# Designing a minibinder for a Bet V I allergen

Our target is a Bet V I allergen from Sordariomycetes.

Target sequence: MDKEKTHEVVRVIDAPVSEVWAIISAFGSERLWFPGVVKSSLDGFGIGAVRTLTFDNGTVVHERLEVADPQTHTIRYLILDGVPNTTNPRGTLRPNGIEGDKTEFSWSGASDWTDPSFKPVLAGILDEMFKGCMDAVAQKLK

Starting binder: GKFDFGFTEEQSYDELIQIAIDVYEISEEYGDDELSNKVFKLIVKFNKRYAIIEEEKLEELREELYDEVEEVIEELEERHG

The predicted pose of the binder on its target:
Amino acid sequence: MDKEKTHEVVRVIDAPVSEVWAIISAFGSERLWFPGVVKSSLDGFGIGAVRTLTFDNGTVVHERLEVADPQTHTIRYLILDGVPNTTNPRGTLRPNGIEGDKTEFSWSGASDWTDPSFKPVLAGILDEMFKGCMDAVAQKLK
Amino acid sequence: GKFDFGFTEEQSYDELIQIAIDVYEISEEYGDDELSNKVFKLIVKFNKRYAIIEEEKLEELREELYDEVEEVIEELEERHG
């Protein structure tokens, strides 16, 4: 249960959940699918490993893997660099297999101490980013 | 060869995946859908195993990946080198 959910996007992807999971759970492989990422790497193995994402605008983000559960297809990560006006900002990805070899893919962001006046702005940014990433995953798996 | 991936025997699983992605991206730039699809499927195949692998078996998986990455590098050089 997320403490203060900022935003969540749910989309159906026309691909089996095992393939969606293989892409999103492979920390370090984000160059393959994450729009704007030009370098990606992983330091460590399993829970506690930290991915580094370098974006085409020069921004560098470090995220620590907290949950990687292949039974529920749940990924949760902590954004180590922080997000303005928040404490302990986290993302959670959860693809779920549905009929027809399709995936219902949920991605949410949550944090503590979000300034209420800035919450809609962050939600809008997450909405665009999550949808863009989900479209990219769907395109790669066509 | 025309392409320099820095491919060595000492590369970690993650580093090998980065090289595979490099091969994938170059294949896309050449419009070589056959090779790009092959490399994409290779990456997905290994990442499916990686997602559930025990740490003590990671070196065996890395060795298998090494061989397949070497093969797609050779194929890229043969077709576009």

Every structure here is predicted, and each verdict on binding is computed from those structures rather than measured.

## Step 1: I21W and F40W

We begin with I21W and F40W, which are predicted to diminish binding. Binder Ile21 lies against target Ser29 and Arg31, and binder Phe40 against target Leu32, Lys140 and Leu141. The tryptophans both reach target Ala22, the binder shifts, and its hydrogen bonds to the target backbone at Gly28 and Leu42 disappear. The larger rings may not fit the original pose.

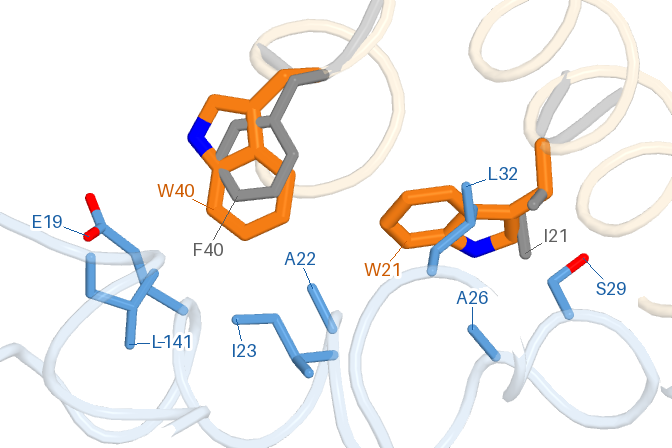
I21W and F40W near target Ala22, Leu32 and Leu141, with the old binder overlaid on the new pose, old side chains gray, new ones orange and target residues blue. Each close-up shows one of several predicted models, with close polar atoms joined by dashes; the text follows the consensus of the predictions, so the two can differ.

## Step 2: D14N, N47S and K48R

D14N, N47S and K48R are also expected to diminish binding. Binder Ser47 adds a hydrogen bond to target Ser29, but Asn14 stops packing against target Leu42, and Arg48 trades target Glu19 for Ser25. Binder Gln18 also loses a hydrogen bond to target Arg31. The losses apparently outweigh the gains.

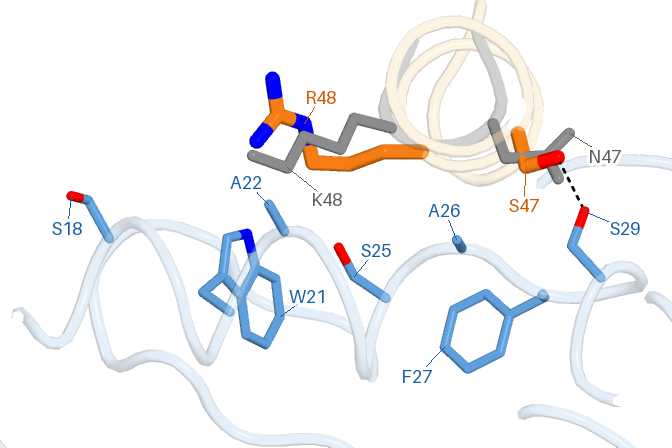
K48R and N47S near target Ala22, Ser25 and Ser29, with the old binder overlaid on the new pose.

## Step 3: Q18S, E25Y and K48H

With Q18S, E25Y and K48H, predicted binding diminishes. Binder Gln18 hydrogen-bonds to the target backbone at Gly28 and Ser40, which the shorter serine no longer reaches. Binder Tyr25 finds backbone hydrogen bonds but gives up the glutamate's salt bridge to target Arg31, while His48 only grazes the target. Any of these losses could matter.

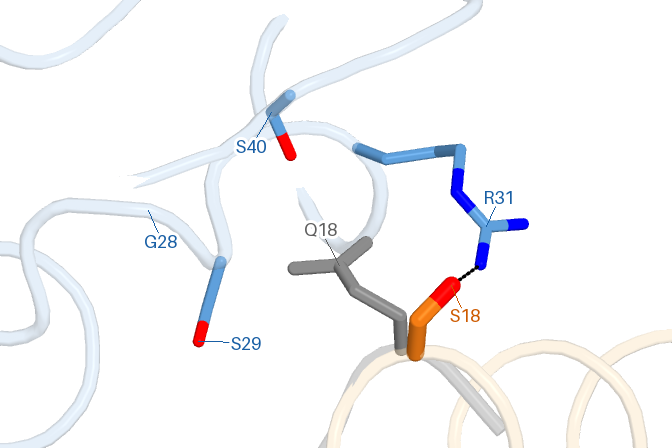
Q18S beside target Gly28, Arg31 and Ser40.

## Step 4: A51Q and E71D

A51Q with E71D is predicted to boost binding. On the binder's second helix, Ala51 hardly reaches target Trp21 and Ser25; glutamine's longer, polar side chain hydrogen-bonds to both and rests against the tryptophan. Binder position 71 makes no lasting contact either way, so the glutamine is the likelier cause, though it is not tested alone. Both changes enter the parent sequence, the best design so far, on which we build.

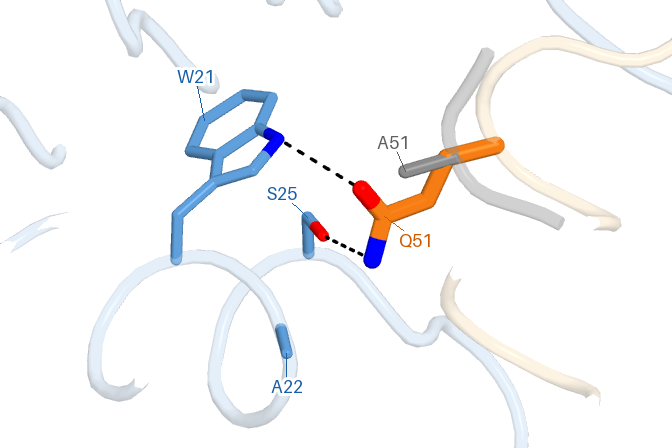
A51Q beside target Trp21 and Ser25.

## Step 5: Y50I, E55Q and L58T

Next come Y50I, E55Q and L58T, and predicted binding diminishes sharply. In the parent sequence, binder Tyr50, Glu55 and Leu58 all press against Phe45, on a target loop. The variant has no reliable pose, so we can only suspect that remodelling this cradle removes an anchor.

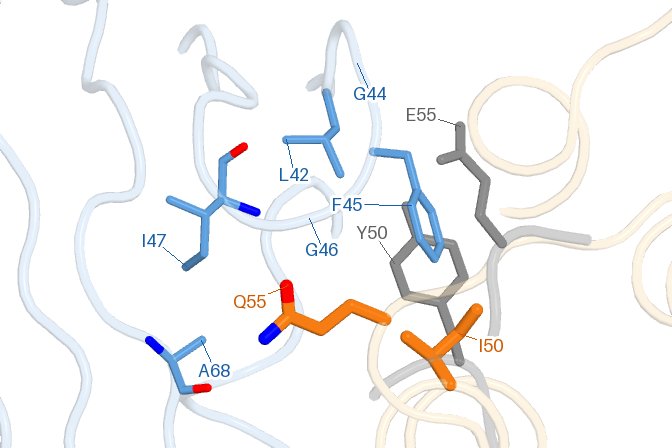
Y50I and E55Q near target Leu42 and Phe45, with the variant overlaid on the earlier pose.

## Step 6: Q18K, Y24E and Y50F

Q18K, Y24E and Y50F are predicted to diminish binding greatly. The pose shifts, and binder Lys18 leaves target Gly28, Arg31 and Ser40 for Leu42, Gly44 and Phe45. Binder Phe50 moves from target Phe45 to Pro70. Even a new salt bridge from binder Glu24 to target Arg31 seems unable to compensate.

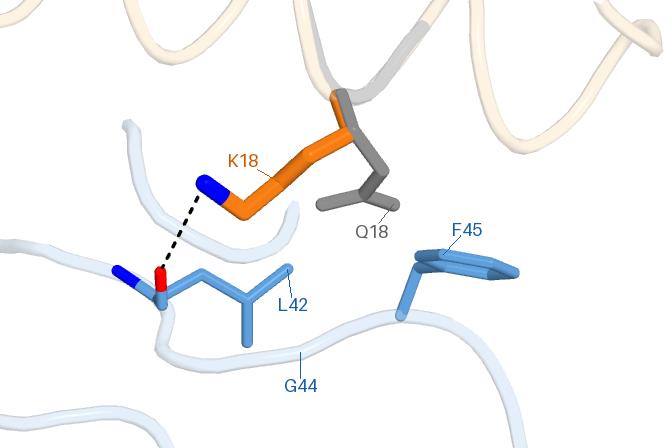
Q18K near target Leu42, Gly44 and Phe45, with the old binder overlaid on the new pose.

## Step 7: Y24F and E55L

Modelled binding diminishes steeply with Y24F and E55L. Without the tyrosine hydroxyl, binder position 24 loses its hydrogen bond to target Lys140 but still touches Leu32. Binder Leu55 meets target Phe45, as the glutamate does. So small a difference in contacts does not explain so large a drop.

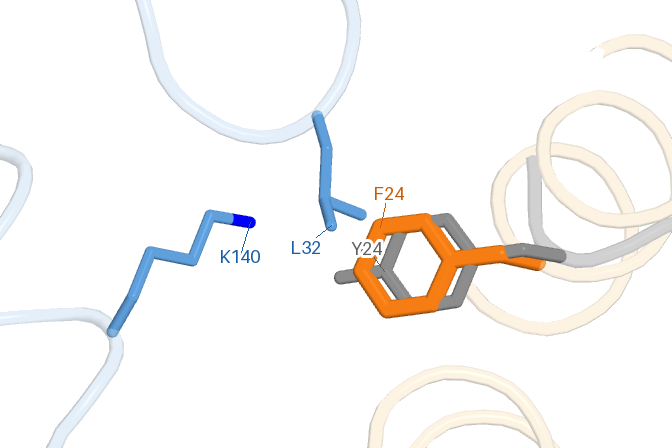
Y24F beside target Leu32 and Lys140.

## Step 8: Q18H, V44L and N47F

Now take Q18H, V44L and N47F, which are predicted to boost binding. Binder His18 preserves the glutamine's hydrogen bonds and also leans against target Arg31. Where binder Val44 only brushes target Ala22, leucine reaches Ile23. Binder Phe47 gives up a hydrogen bond to target Ser29 but covers Ala22, Ala26, Ser29 and Leu32. Burying more of this largely nonpolar surface plausibly helps, even as binder Asp14 loses its hold on target Leu42. All three join the parent sequence.

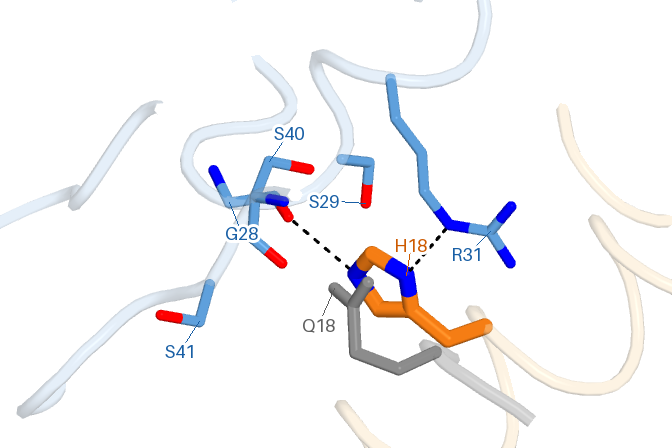
Q18H beside target Gly28, Arg31 and Ser40.

## Step 9: D14M, K48L and I52V

D14M, K48L and I52V give predicted binding a further boost. Binder Asp14 now scarcely meets the target, whereas methionine settles against target Gly28. Binder Leu48 keeps target Ala22, Val52 keeps target Pro70, and Leu44 spreads onto target Glu19 and Ala22. Nonpolar packing may make up for lost hydrogen bonds, including the one from binder Tyr24 to target Lys140. We carry all three forward.

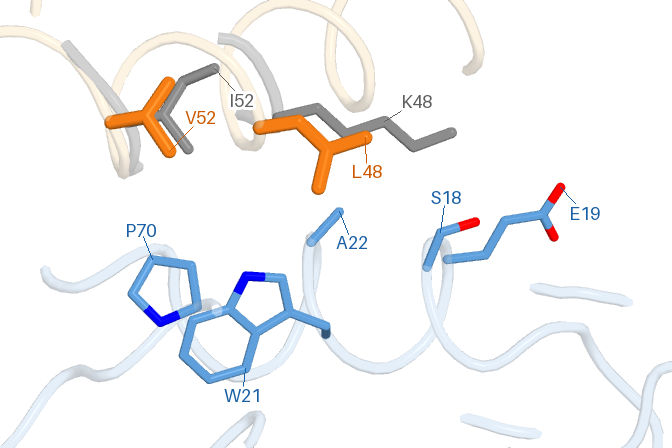
K48L and I52V near target Ala22 and Pro70.

## Step 10: I21M and E55A

For I21M and E55A, the prediction is greatly diminished binding. Binder Met21 retains target Arg31 and Leu32 and adds Ser29, but nearby His18 loses hydrogen bonds to target Gly28 and Arg31. Binder Ala55 falls short of target Phe45. Either site could be responsible.

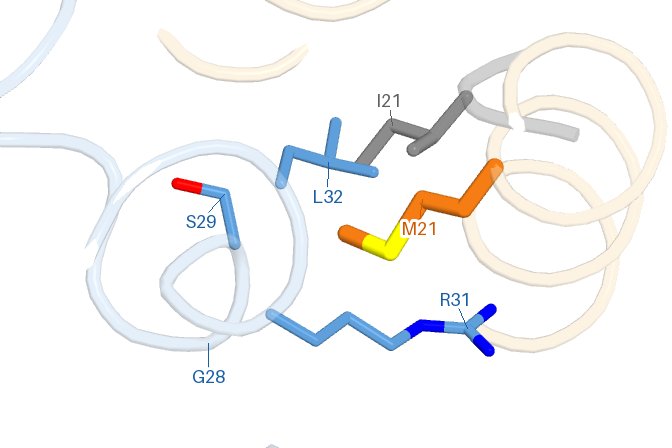
I21M beside target Ser29, Arg31 and Leu32.

## Step 11: I21W, D22A and Y24V

Together, I21W, D22A and Y24V are expected to diminish binding severely. Binder Trp21 swaps target Arg31 for Lys140, Ala22 cannot form the aspartate's salt bridge to Arg31, and Val24 no longer reaches target Leu32. The binder's first helix seems to lose much of its grip.

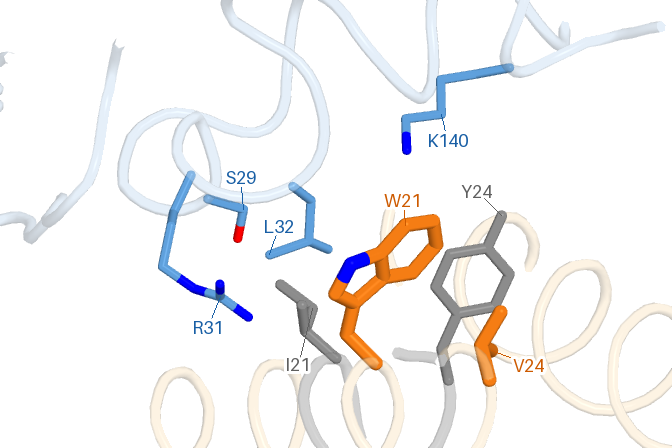
I21W and Y24V near target Arg31, Leu32 and Lys140.

## Step 12: M14L, Y50F and I53V

M14L, Y50F and I53V look conservative, yet predicted binding diminishes sharply. Binder Leu14 still touches target Gly28, but Phe50 and Val53 both let go of target Phe45, and binder Gln51 parts from target Ser25. That cradle may be sensitive even to a missing hydroxyl or methyl group.

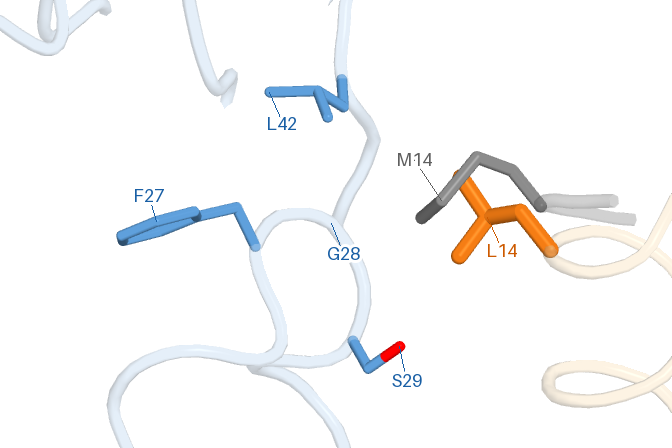
M14L near target Gly28 and Ser29.

## Step 13: I21V, L44I and F47L

I21V, L44I and F47L bring a large predicted drop in binding. Binder Val21 keeps the isoleucine's partners, but Ile44 loses target Glu19 and Ala22, and Leu47 loses target Ser29 and Leu32. Binder His18 also loosens its hold on target Arg31. All three replacements are hydrophobic, which suggests that shape matters too.

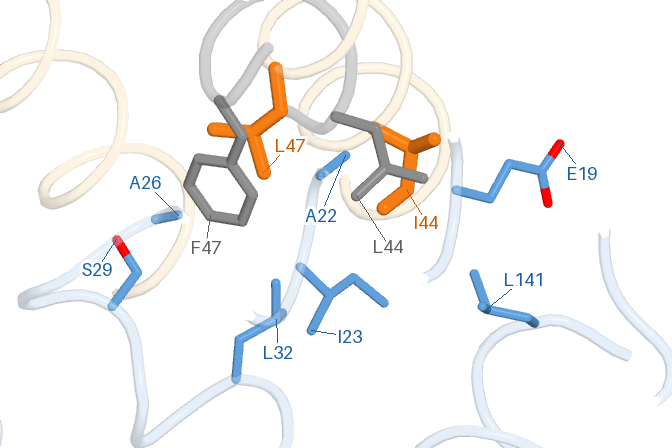
F47L and L44I near target Ala22, Ile23, Ala26 and Leu32.

## Step 14: F47H and E55D

With F47H and E55D, we again predict greatly diminished binding. Binder His47 hydrogen-bonds to target Ser29 but leaves Ala22 and Leu32. The shorter Asp55 keeps its charge but loses target Phe45, as does binder Leu58. Notice that every replacement for Glu55 so far accompanies a large loss, though never on its own.

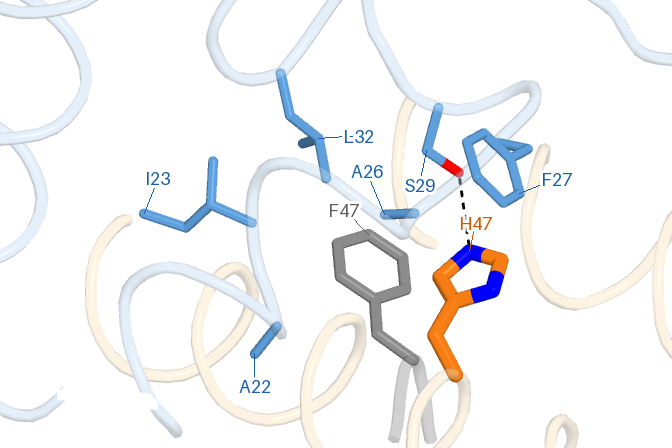
F47H near target Ala22, Ala26, Ser29 and Leu32.

## Step 15: I17H and I21L

I17H and I21L are predicted to diminish binding drastically. In the parent sequence, binder Ile17 skims target Ser29 while Ile21 sits against target Arg31 and Leu32. No dependable pose emerges for the variant, so the contacts cannot tell us why.

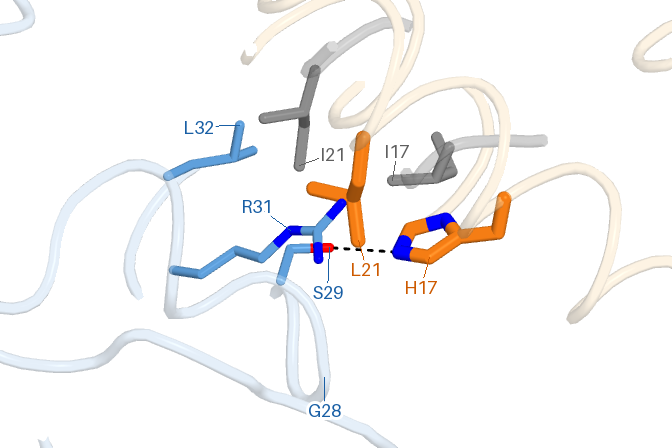
I21L and I17H near target Ser29, Arg31 and Leu32.

## Step 16: D22Q, F40Y and E54F

Expected binding diminishes heavily with D22Q, F40Y and E54F. Glutamine removes the binder charge paired with target Arg31, and tyrosine brings a hydroxyl toward target Leu32 and Leu141. Binder Glu54 has only a glancing contact with target Phe45 to begin with. Lost charge pairing or a buried hydroxyl could hurt, but without a trustworthy pose that remains conjecture.

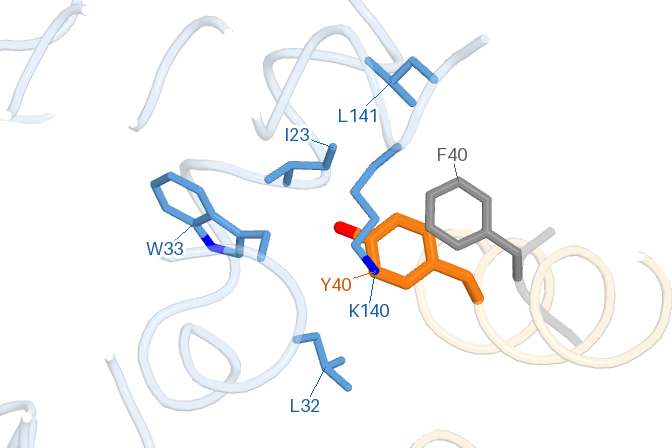
F40Y near target Leu32, Lys140 and Leu141.

## Step 17: M14N, F47N and Q51S

M14N, F47N and Q51S leave predicted binding essentially unchanged. Binder Asn14 adds a hydrogen bond to the target backbone at Gly28. Binder Asn47 loses target Ser29 and Leu32 but bonds to the backbone of Ala22, and Ser51 bonds to target Trp21 instead of Ser25. With binder His18 also regaining target Ser40, polar contacts seem to offset lost packing. We keep the parent sequence.

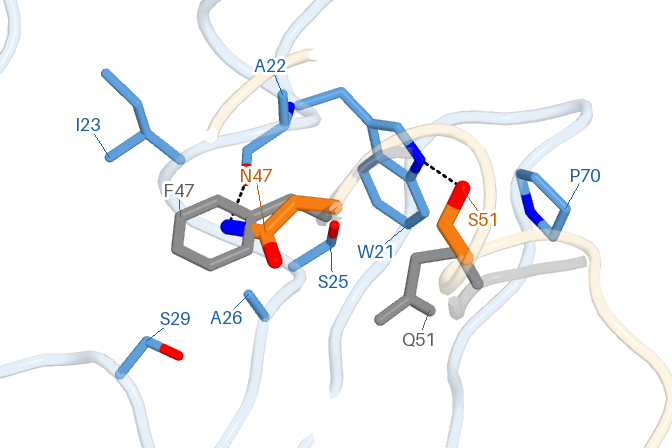
F47N and Q51S near target Trp21, Ala22, Ser25 and Ala26.

## The resulting design

The best design comes from step 9 and carries D14M, Q18H, V44L, N47F, K48L, A51Q, I52V and E71D. Its modelled interface is confident, and it is predicted to bind far better than the starting binder.

Final sequence: GKFDFGFTEEQSYMELIHIAIDVYEISEEYGDDELSNKVFKLILKFFLRYQVIEEEKLEELREELYDEVEDVIEELEERHG

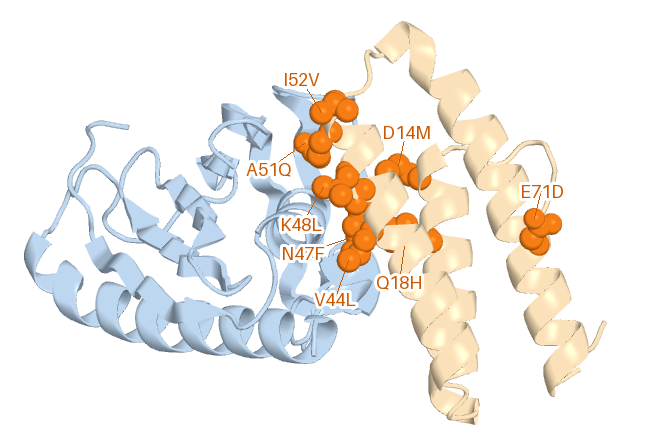
The final complex, with the target pale blue, the binder pale orange and side chains that differ from the start as orange spheres.

## What this target wants

So what do the predictions favor? Because changes always come in groups, we should read these as patterns. Around target Arg31, they favor acidic residues at binder positions 22 and 25, and a hydrogen-bonding histidine or glutamine at 18 that also reaches target Gly28. Binder Ile21, Tyr24 and Phe40 cover target Leu32, and every variant replacing one of them fares worse.

Along the target's Glu19 to Ala26 stretch, the predictions favor leucines at binder positions 44 and 48, and a hydrogen-bonding side chain at 51 facing target Trp21 or Ser25. At binder position 47, phenylalanine covers a broad patch, though asparagine holds its own alongside Asn14 and Ser51.

Around target Phe45, they favor keeping binder Tyr50, Ile53, Glu55 and Leu58. They argue against trimming that cradle, removing the charges facing target Arg31, or forcing in tryptophans beside target Leu32. Even swaps that look conservative deserve caution here.